Reading a nanobody interface with the toxin RelE

The target is the toxin RelE from Erysipelotrichales, or possibly one domain of it: MNWDYVLTEEAKKDFKKMDGTQKQIVLAMLEKLRINPLPKFKGGYGIPLGNDTTTGNLSTYLKLKARGFGIRIVYELIEEDGISKVIVIGMREDKKVYKQAVKRIRQQKAD

The binder is a nanobody (VHH), and it starts from this sequence: DVQLVESGGGLVQPGGSLRLSCAASESKSIKGTMAWYRQGPGEQRELVAVIFRGQDPFYADSVKGRFTISRDNAKNMVYLLMSNLRPEDTAVYYCNRPSDAPWGQGTQVTVSS

Predicted structure:
Amino acid sequence: MNWDYVLTEEAKKDFKKMDGTQKQIVLAMLEKLRINPLPKFKGGYGIPLGNDTTTGNLSTYLKLKARGFGIRIVYELIEEDGISKVIVIGMREDKKVYKQAVKRIRQQKAD
Amino acid sequence: DVQLVESGGGLVQPGGSLRLSCAASESKSIKGTMAWYRQGPGEQRELVAVIFRGQDPFYADSVKGRFTISRDNAKNMVYLLMSNLRPEDTAVYYCNRPSDAPWGQGTQVTVSS
Repeated sequence: MNWDYVLTEEAKKDFKKMDGTQKQIVLAMLEKLRINPLPKFKGGYGIPLGNDTTTGNLSTYLKLKARGFGIRIVYELIEEDGISKVIVIGMREDKKVYKQAVKRIRQQKAD
Repeated sequence: DVQLVESGGGLVQPGGSLRLSCAASESKSIKGTMAWYRQGPGEQRELVAVIFRGQDPFYADSVKGRFTISRDNAKNMVYLLMSNLRPEDTAVYYCNRPSDAPWGQGTQVTVSS
């Protein structure tokens, strides 16, 4: 499969804010989306997200995690195009990354 | 096992230009995301520029507007065109895939009067 990824404008800003070490980790995480963005139960790297009443509905979205660094990437897999659309790159510690994802998804659909 | 070989470094005066080249031994190694890094004396290796597949490149703030990353898939080459060079750009420059490919030896860029 020829998988690829794109960053939303907001995700590009997220990436730009990170320090040099975090940027290198994020780039390595993003390469997993070129290798296999499918959910883990299909042999990919993606961790499915769900519907959370406190953060919102992300049931059609996936995440990547960097073990030991607390970095999360939330993405939408557009399987028909082979493209992973990166919605948020952020720190996981307080669920803000998932709330940001829900907000950005709502903004995207309103436009 | 793919080897990436950097070249094109040298001694240049402030304000000068250089084009660095990154040659891959096999074509598949450069088709995805590729990046240039640099490491100055006594410093950590830092990200300089990233070329994505099908998107605009990313540049570190310190080089934005002065450096241009590009790729020639037919030649298996990635380039870094450096303009308006400053002494602070003095470093060993490396190209790599962001994942975990081994680092090459790099190419030395020295900006000095």

The site spans a strand of the target, D4 to L7, and a helical surface where hydrophobic F15 and L27 lie among polar K16, K23, Q24, E31 and R34. The nanobody meets it with its three binding loops, CDR1 to CDR3, and with framework residues Y37, R45 and L47. Numbering runs sequentially along each chain and follows no antibody scheme.

Every structure and every effect on binding here comes from computation, with nothing measured at the bench. Each round makes one substitution in the best design so far, called the reference, and is judged against it.

Round 1 makes T33H in CDR1, and the variant is predicted to bind far worse. The threonine hydrogen-bonds to the target's Y5 and E31, whereas with histidine the nanobody cannot be placed reliably on the target. A bulky ring is probably a poor replacement for a short hydroxyl side chain here. The starting design remains the reference.

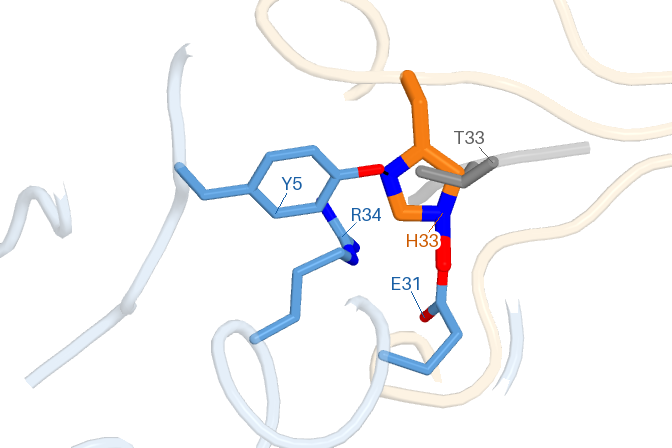
T33H beside target Y5, E31 and R34, with the old side chain in gray, the new one in orange and the target's residues in blue. Only one of the repeated predictions is pictured each time, with dashes for its possible hydrogen bonds; the text follows the consensus of the predictions, so the two can differ.

Round 2 tries P98Y in CDR3, and predicted binding is far worse. The proline rests against target L27. The tyrosine variant yields no trustworthy arrangement of the complex, so it has no contacts to read, but lack of room for the ring is a plausible cause.

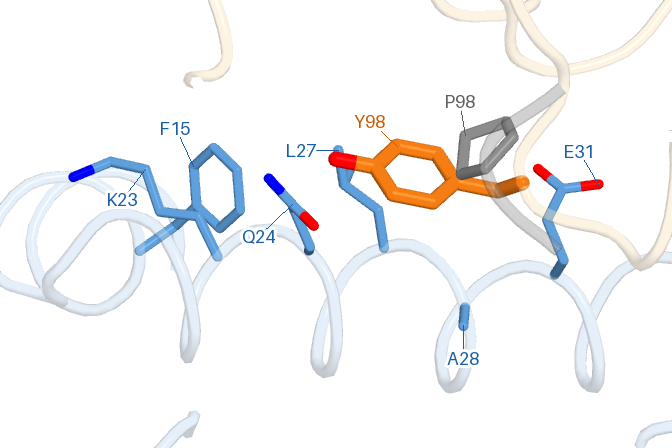
P98Y, with the variant laid onto the earlier design's pose, among target F15, K23, Q24, L27, A28 and E31.

In round 3, P98V is also predicted to bind far worse. Valine might seem a natural partner for target L27, yet the binding mode again becomes uncertain. Hydrophobicity alone is evidently not enough, and a side chain that branches next to the backbone may crowd the site or distort the loop.

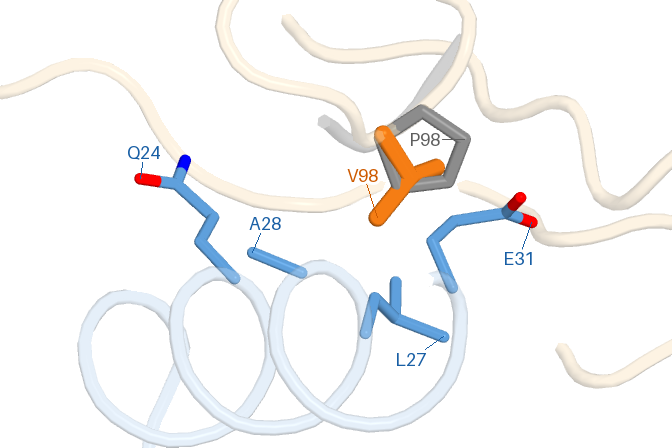
P98V with target Q24, L27, A28 and E31.

Round 4 brings P98S, which is predicted to bind better and becomes the reference. Serine lies against target E31, where proline lay against L27. Elsewhere, binder T33 gains a backbone hydrogen bond to target R34, binder F52 picks up target L7 and F15, and binder R53 no longer sits close to the like charge of R34. A small, polar residue may let the whole interface settle in a way that proline, valine and tyrosine do not.

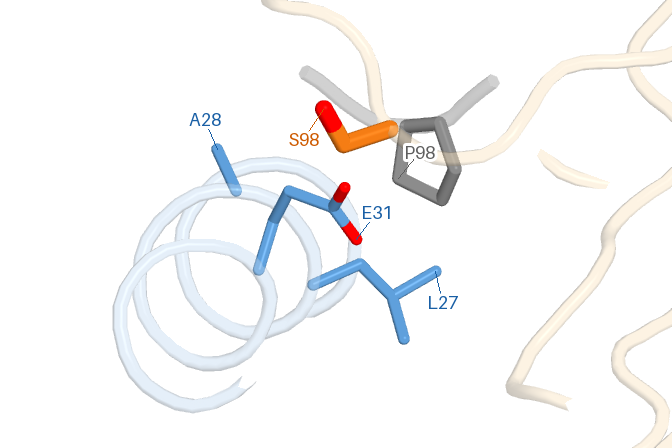
P98S with target L27, A28 and E31.

In round 5, the CDR2 substitution P57A is predicted to bind better, and it is carried forward. Neither residue holds a steady contact with the target, so the effect appears indirect. Binder D56 now leans on target K12 and forms a salt bridge with it, and binder L47 reaches target Q24. In exchange, binder Q55 gives up its contact with K12 and its hydrogen bond to the backbone of target L7. Removing the rigid proline may free the loop to make this trade.

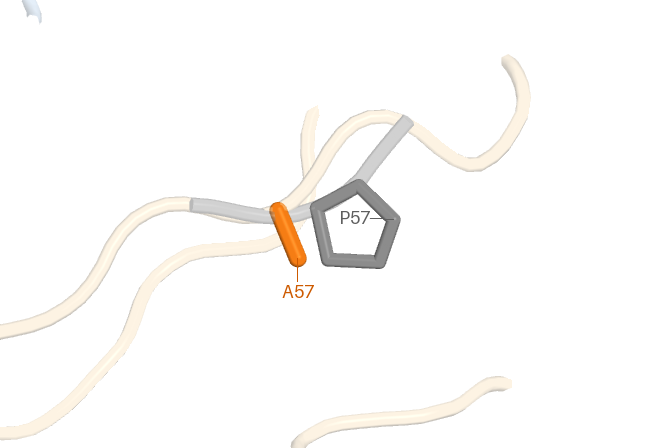
P57A, with no target residue near enough to draw.

Round 6 tests R53K in CDR2, and predicted binding is about the same. Lysine keeps the salt bridge to target D4 but lacks arginine's packing against that residue, which suggests that the charge is the more useful part. The reference keeps arginine.

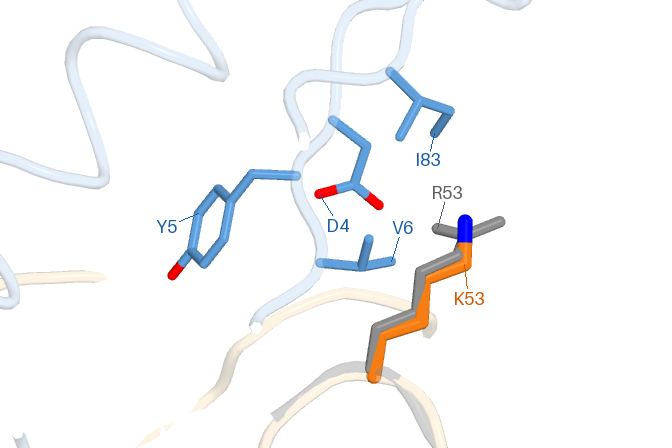
R53K with target D4, Y5, V6 and I83.

G32L, in CDR1, leaves predicted binding essentially unchanged in round 7. Glycine only grazes target D4 and R34, while leucine settles against R34. An added contact need not be a gain, perhaps least of all with a flexible, charged partner, and the substitution is not kept.

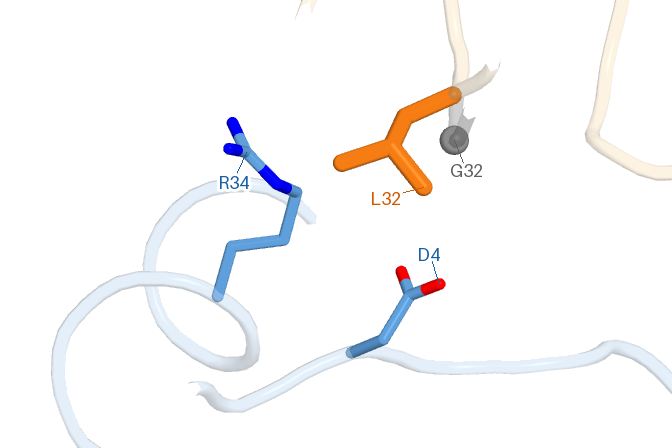
G32L with target D4 and R34.

Round 8 makes T33E, and this variant is predicted to bind far worse. Glutamate still hydrogen-bonds to target Y5, but the backbone hydrogen bond to target R34 is gone, and a negative charge now sits near target E31. Binder R53 also stops packing against target D4. Repulsion probably contributes, and together with the histidine result this suggests a position suited to a short, neutral side chain.

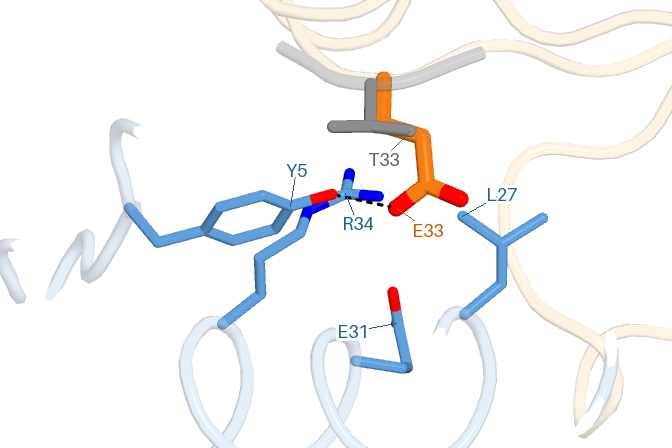
T33E with target Y5, L27, E31 and R34.

With F58W in CDR2, round 9 gives a design that is predicted to bind better and takes over as the reference. Phenylalanine touches target K12, F15 and K16, whereas tryptophan lies against K16 and K23. Its broad ring plausibly suits the long hydrocarbon stems of these lysines. The neighbors shift too: binder T33 gains packing with target Y5, binder F52 with K12 and binder S98 with L27. Meanwhile binder V50 and F52 lose L27, and F52 also loses Y5. The benefit may come partly from this repacking.

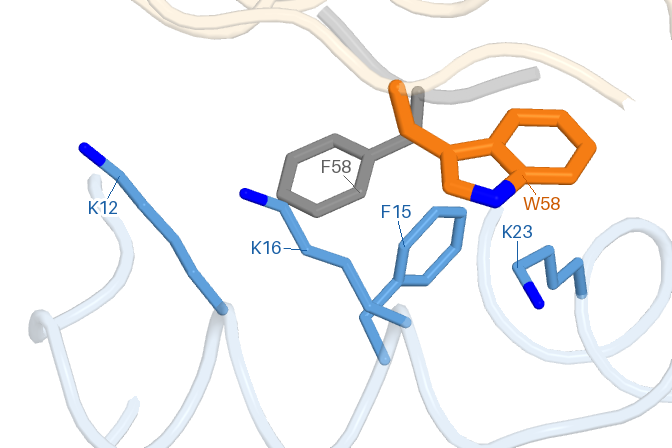
F58W with target K12, F15, K16 and K23.

Round 10 tries V50I in CDR2, and the prediction is far worse binding. Isoleucine keeps valine's contact with target F15 and adds L27, which looks attractive locally. However, target Q24 loses both its packing with binder Y37 and its backbone hydrogen bond with binder R45. The extra carbon may act as a wedge that lifts the framework away.

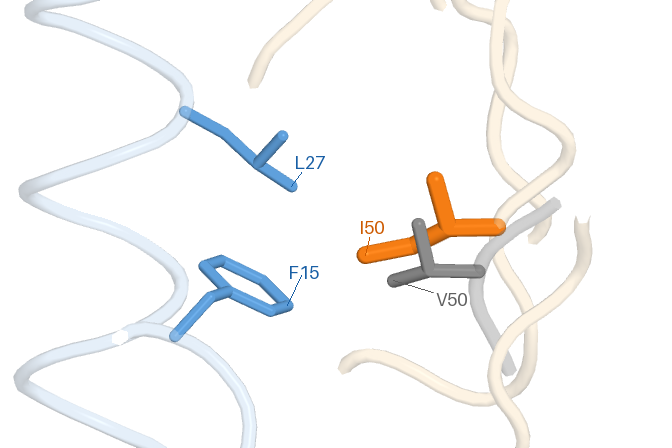
V50I with target F15 and L27.

In round 11, S99N in CDR3 is predicted to bind worse. Serine only brushes target Q24 and A28. Asparagine forms a hydrogen bond to Q24, but the backbone hydrogen bond between binder R45 and Q24 disappears. The new bond may simply displace a more valuable one, and the reference stands.

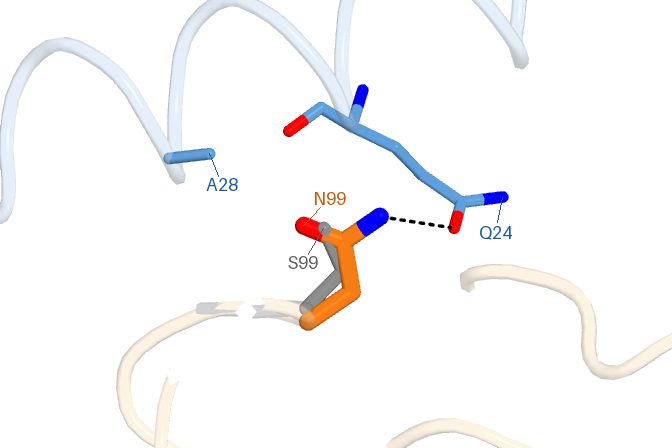
S99N with target Q24 and A28.

Round 12 makes S98Y, which is predicted to bind far worse. Serine by now fits against target L27 and E31, and with tyrosine there is no dependable model of the complex. This echoes round 2 and supports the idea that position 98 has little spare room.

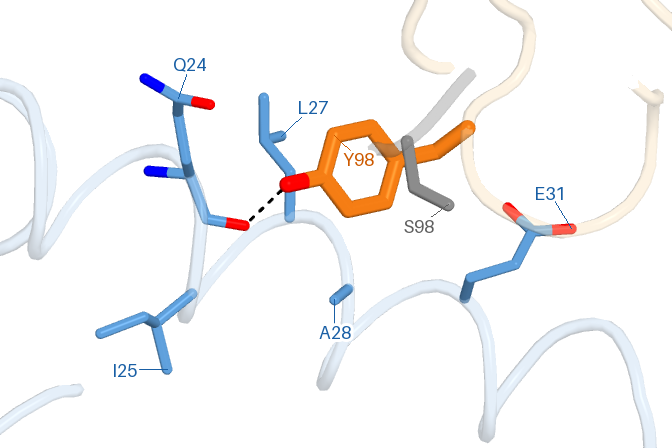
S98Y with target Q24, I25, L27, A28 and E31.

D56Q, in CDR2, makes predicted binding far worse in round 13. The aspartate forms salt bridges with target K12 and K16, despite lying near the negative charge of target E9. Glutamine is longer and neutral, and leaves the nanobody's placement in doubt. The likely lesson is that attraction to the lysines outweighs repulsion from E9.

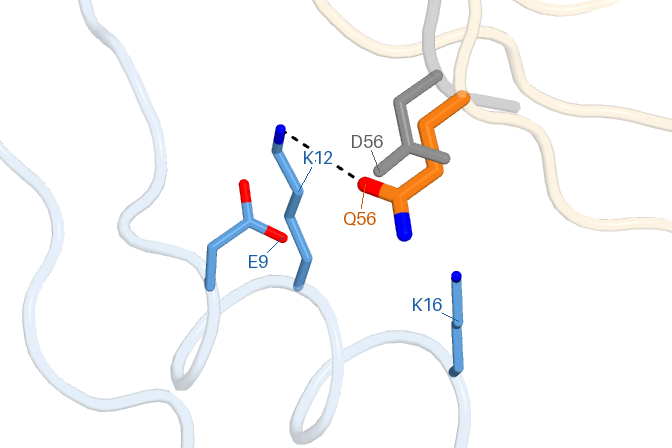
D56Q with target E9, K12 and K16.

Round 14 tests S29D in CDR1, with no real change in predicted binding. Serine and aspartate alike only skim target R34, and no salt bridge forms. The position seems too peripheral for an opposite charge to help, so serine stays.

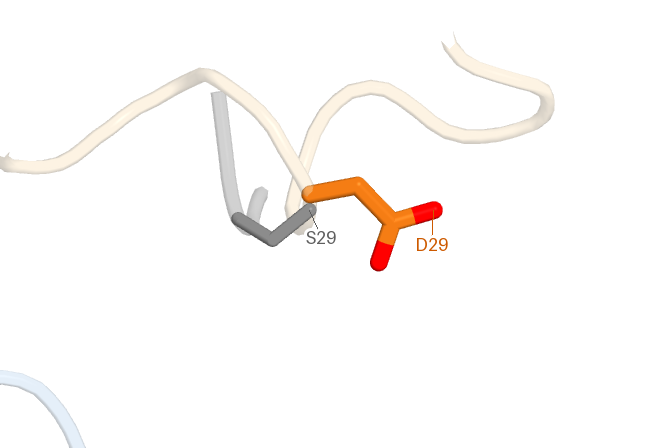
S29D, with no target residue close enough to show.

In round 15, the CDR2 substitution F52Y is predicted to bind far worse. Both rings contact target L7, K12 and F15, and the visible loss is elsewhere, between binder S98 and target E31. The contacts do not readily explain so large an effect. One possibility is the cost of burying a hydroxyl group in largely hydrophobic surroundings.

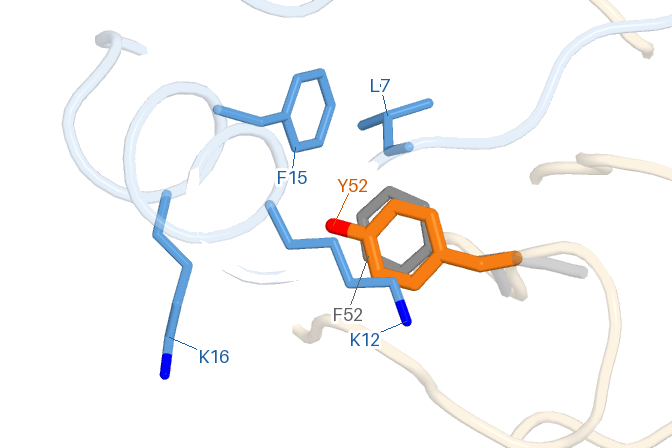
F52Y with target L7, K12, F15 and K16.

Round 16 makes R97G in CDR3, and predicted binding is far worse. Arginine lies along target E31 and R34, forming a salt bridge with the first while sitting near the like charge of the second. With glycine, no convincing bound arrangement emerges. Lost packing, lost charge or a floppier loop could each be responsible.

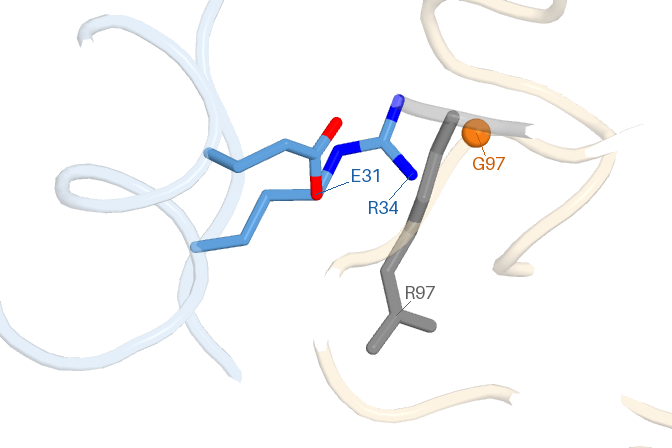
R97G with target E31 and R34.

R97Y, in round 17, is predicted to bind about as well as the reference. Tyrosine keeps the packing against target R34 and sheds both the salt bridge with target E31 and the repulsion from R34. Read beside glycine, this suggests that a substantial side chain matters more here than a positive charge. Arginine is retained.

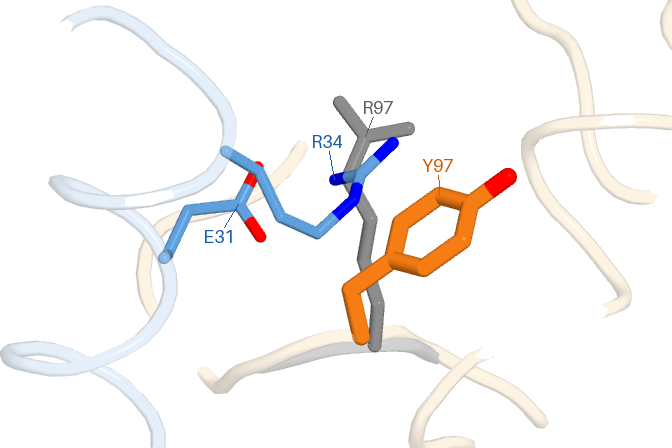
R97Y with target E31 and R34.

Round 18 tries K28T in CDR1, and predicted binding stays level. Lysine has only a glancing contact with target N2, and threonine has no lasting one. Binder S98 also slips off target E31, at no evident cost, so that loss alone is unlikely to explain round 15. The reference is unchanged.

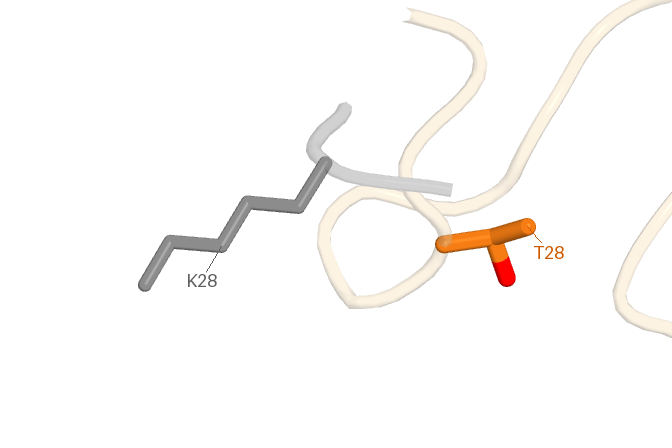
K28T, with the old binder laid onto the new pose and no target residue near enough to draw.

Round 19 makes S99P, which is predicted to bind better and becomes the reference. Where serine hardly reaches target Q24 and A28, proline sits against Q24, L27 and A28, while binder S98 lets go of L27. Unlike asparagine, proline leaves the hydrogen bond between binder R45 and target Q24 intact. Its compact, nonpolar ring probably covers this helical patch without competing for polar partners, and it may also stiffen the loop.

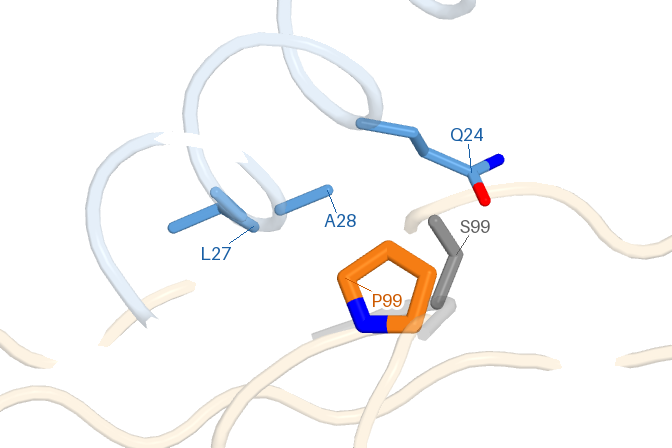
S99P with target Q24, L27 and A28.

The best design overall carries P57A, F58W, P98S and S99P, and it is predicted to bind far better than the start, with a confidently modelled interface. Its sequence is: DVQLVESGGGLVQPGGSLRLSCAASESKSIKGTMAWYRQGPGEQRELVAVIFRGQDAWYADSVKGRFTISRDNAKNMVYLLMSNLRPEDTAVYYCNRSPDAPWGQGTQVTVSS

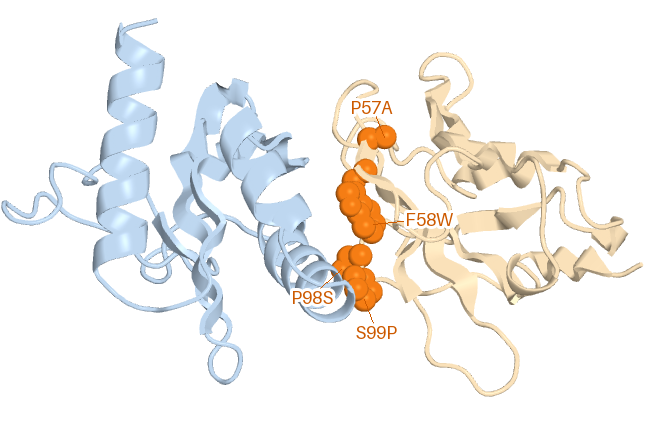
The whole final complex, with the target in pale blue, the binder in pale orange and the side chains that differ from the start as orange spheres.

For this target, the predictions favor a CDR2 that fits the hydrophobic surface closely and complements the charges around it. That means binder V50 against target F15, binder F52 against L7, K12 and F15, and binder W58 along K16 and K23. It also means aspartate at binder position 56 facing target K12, arginine or lysine at 53 facing target D4, and alanine in preference to proline at 57. In the binder's other loops, they favor threonine at 33, a large side chain at 97, a small serine at 98 and proline at 99, with framework Y37 and R45 still holding target Q24.

The predictions argue against bulk or negative charge at binder position 33, a larger residue at 50, a ring hydroxyl at 52, loss of the acid at 56, glycine at 97, and branched or aromatic side chains at 98. They also disfavor new contacts that come at the expense of the framework's hold on target Q24, so each substitution is best judged by what happens across the whole interface.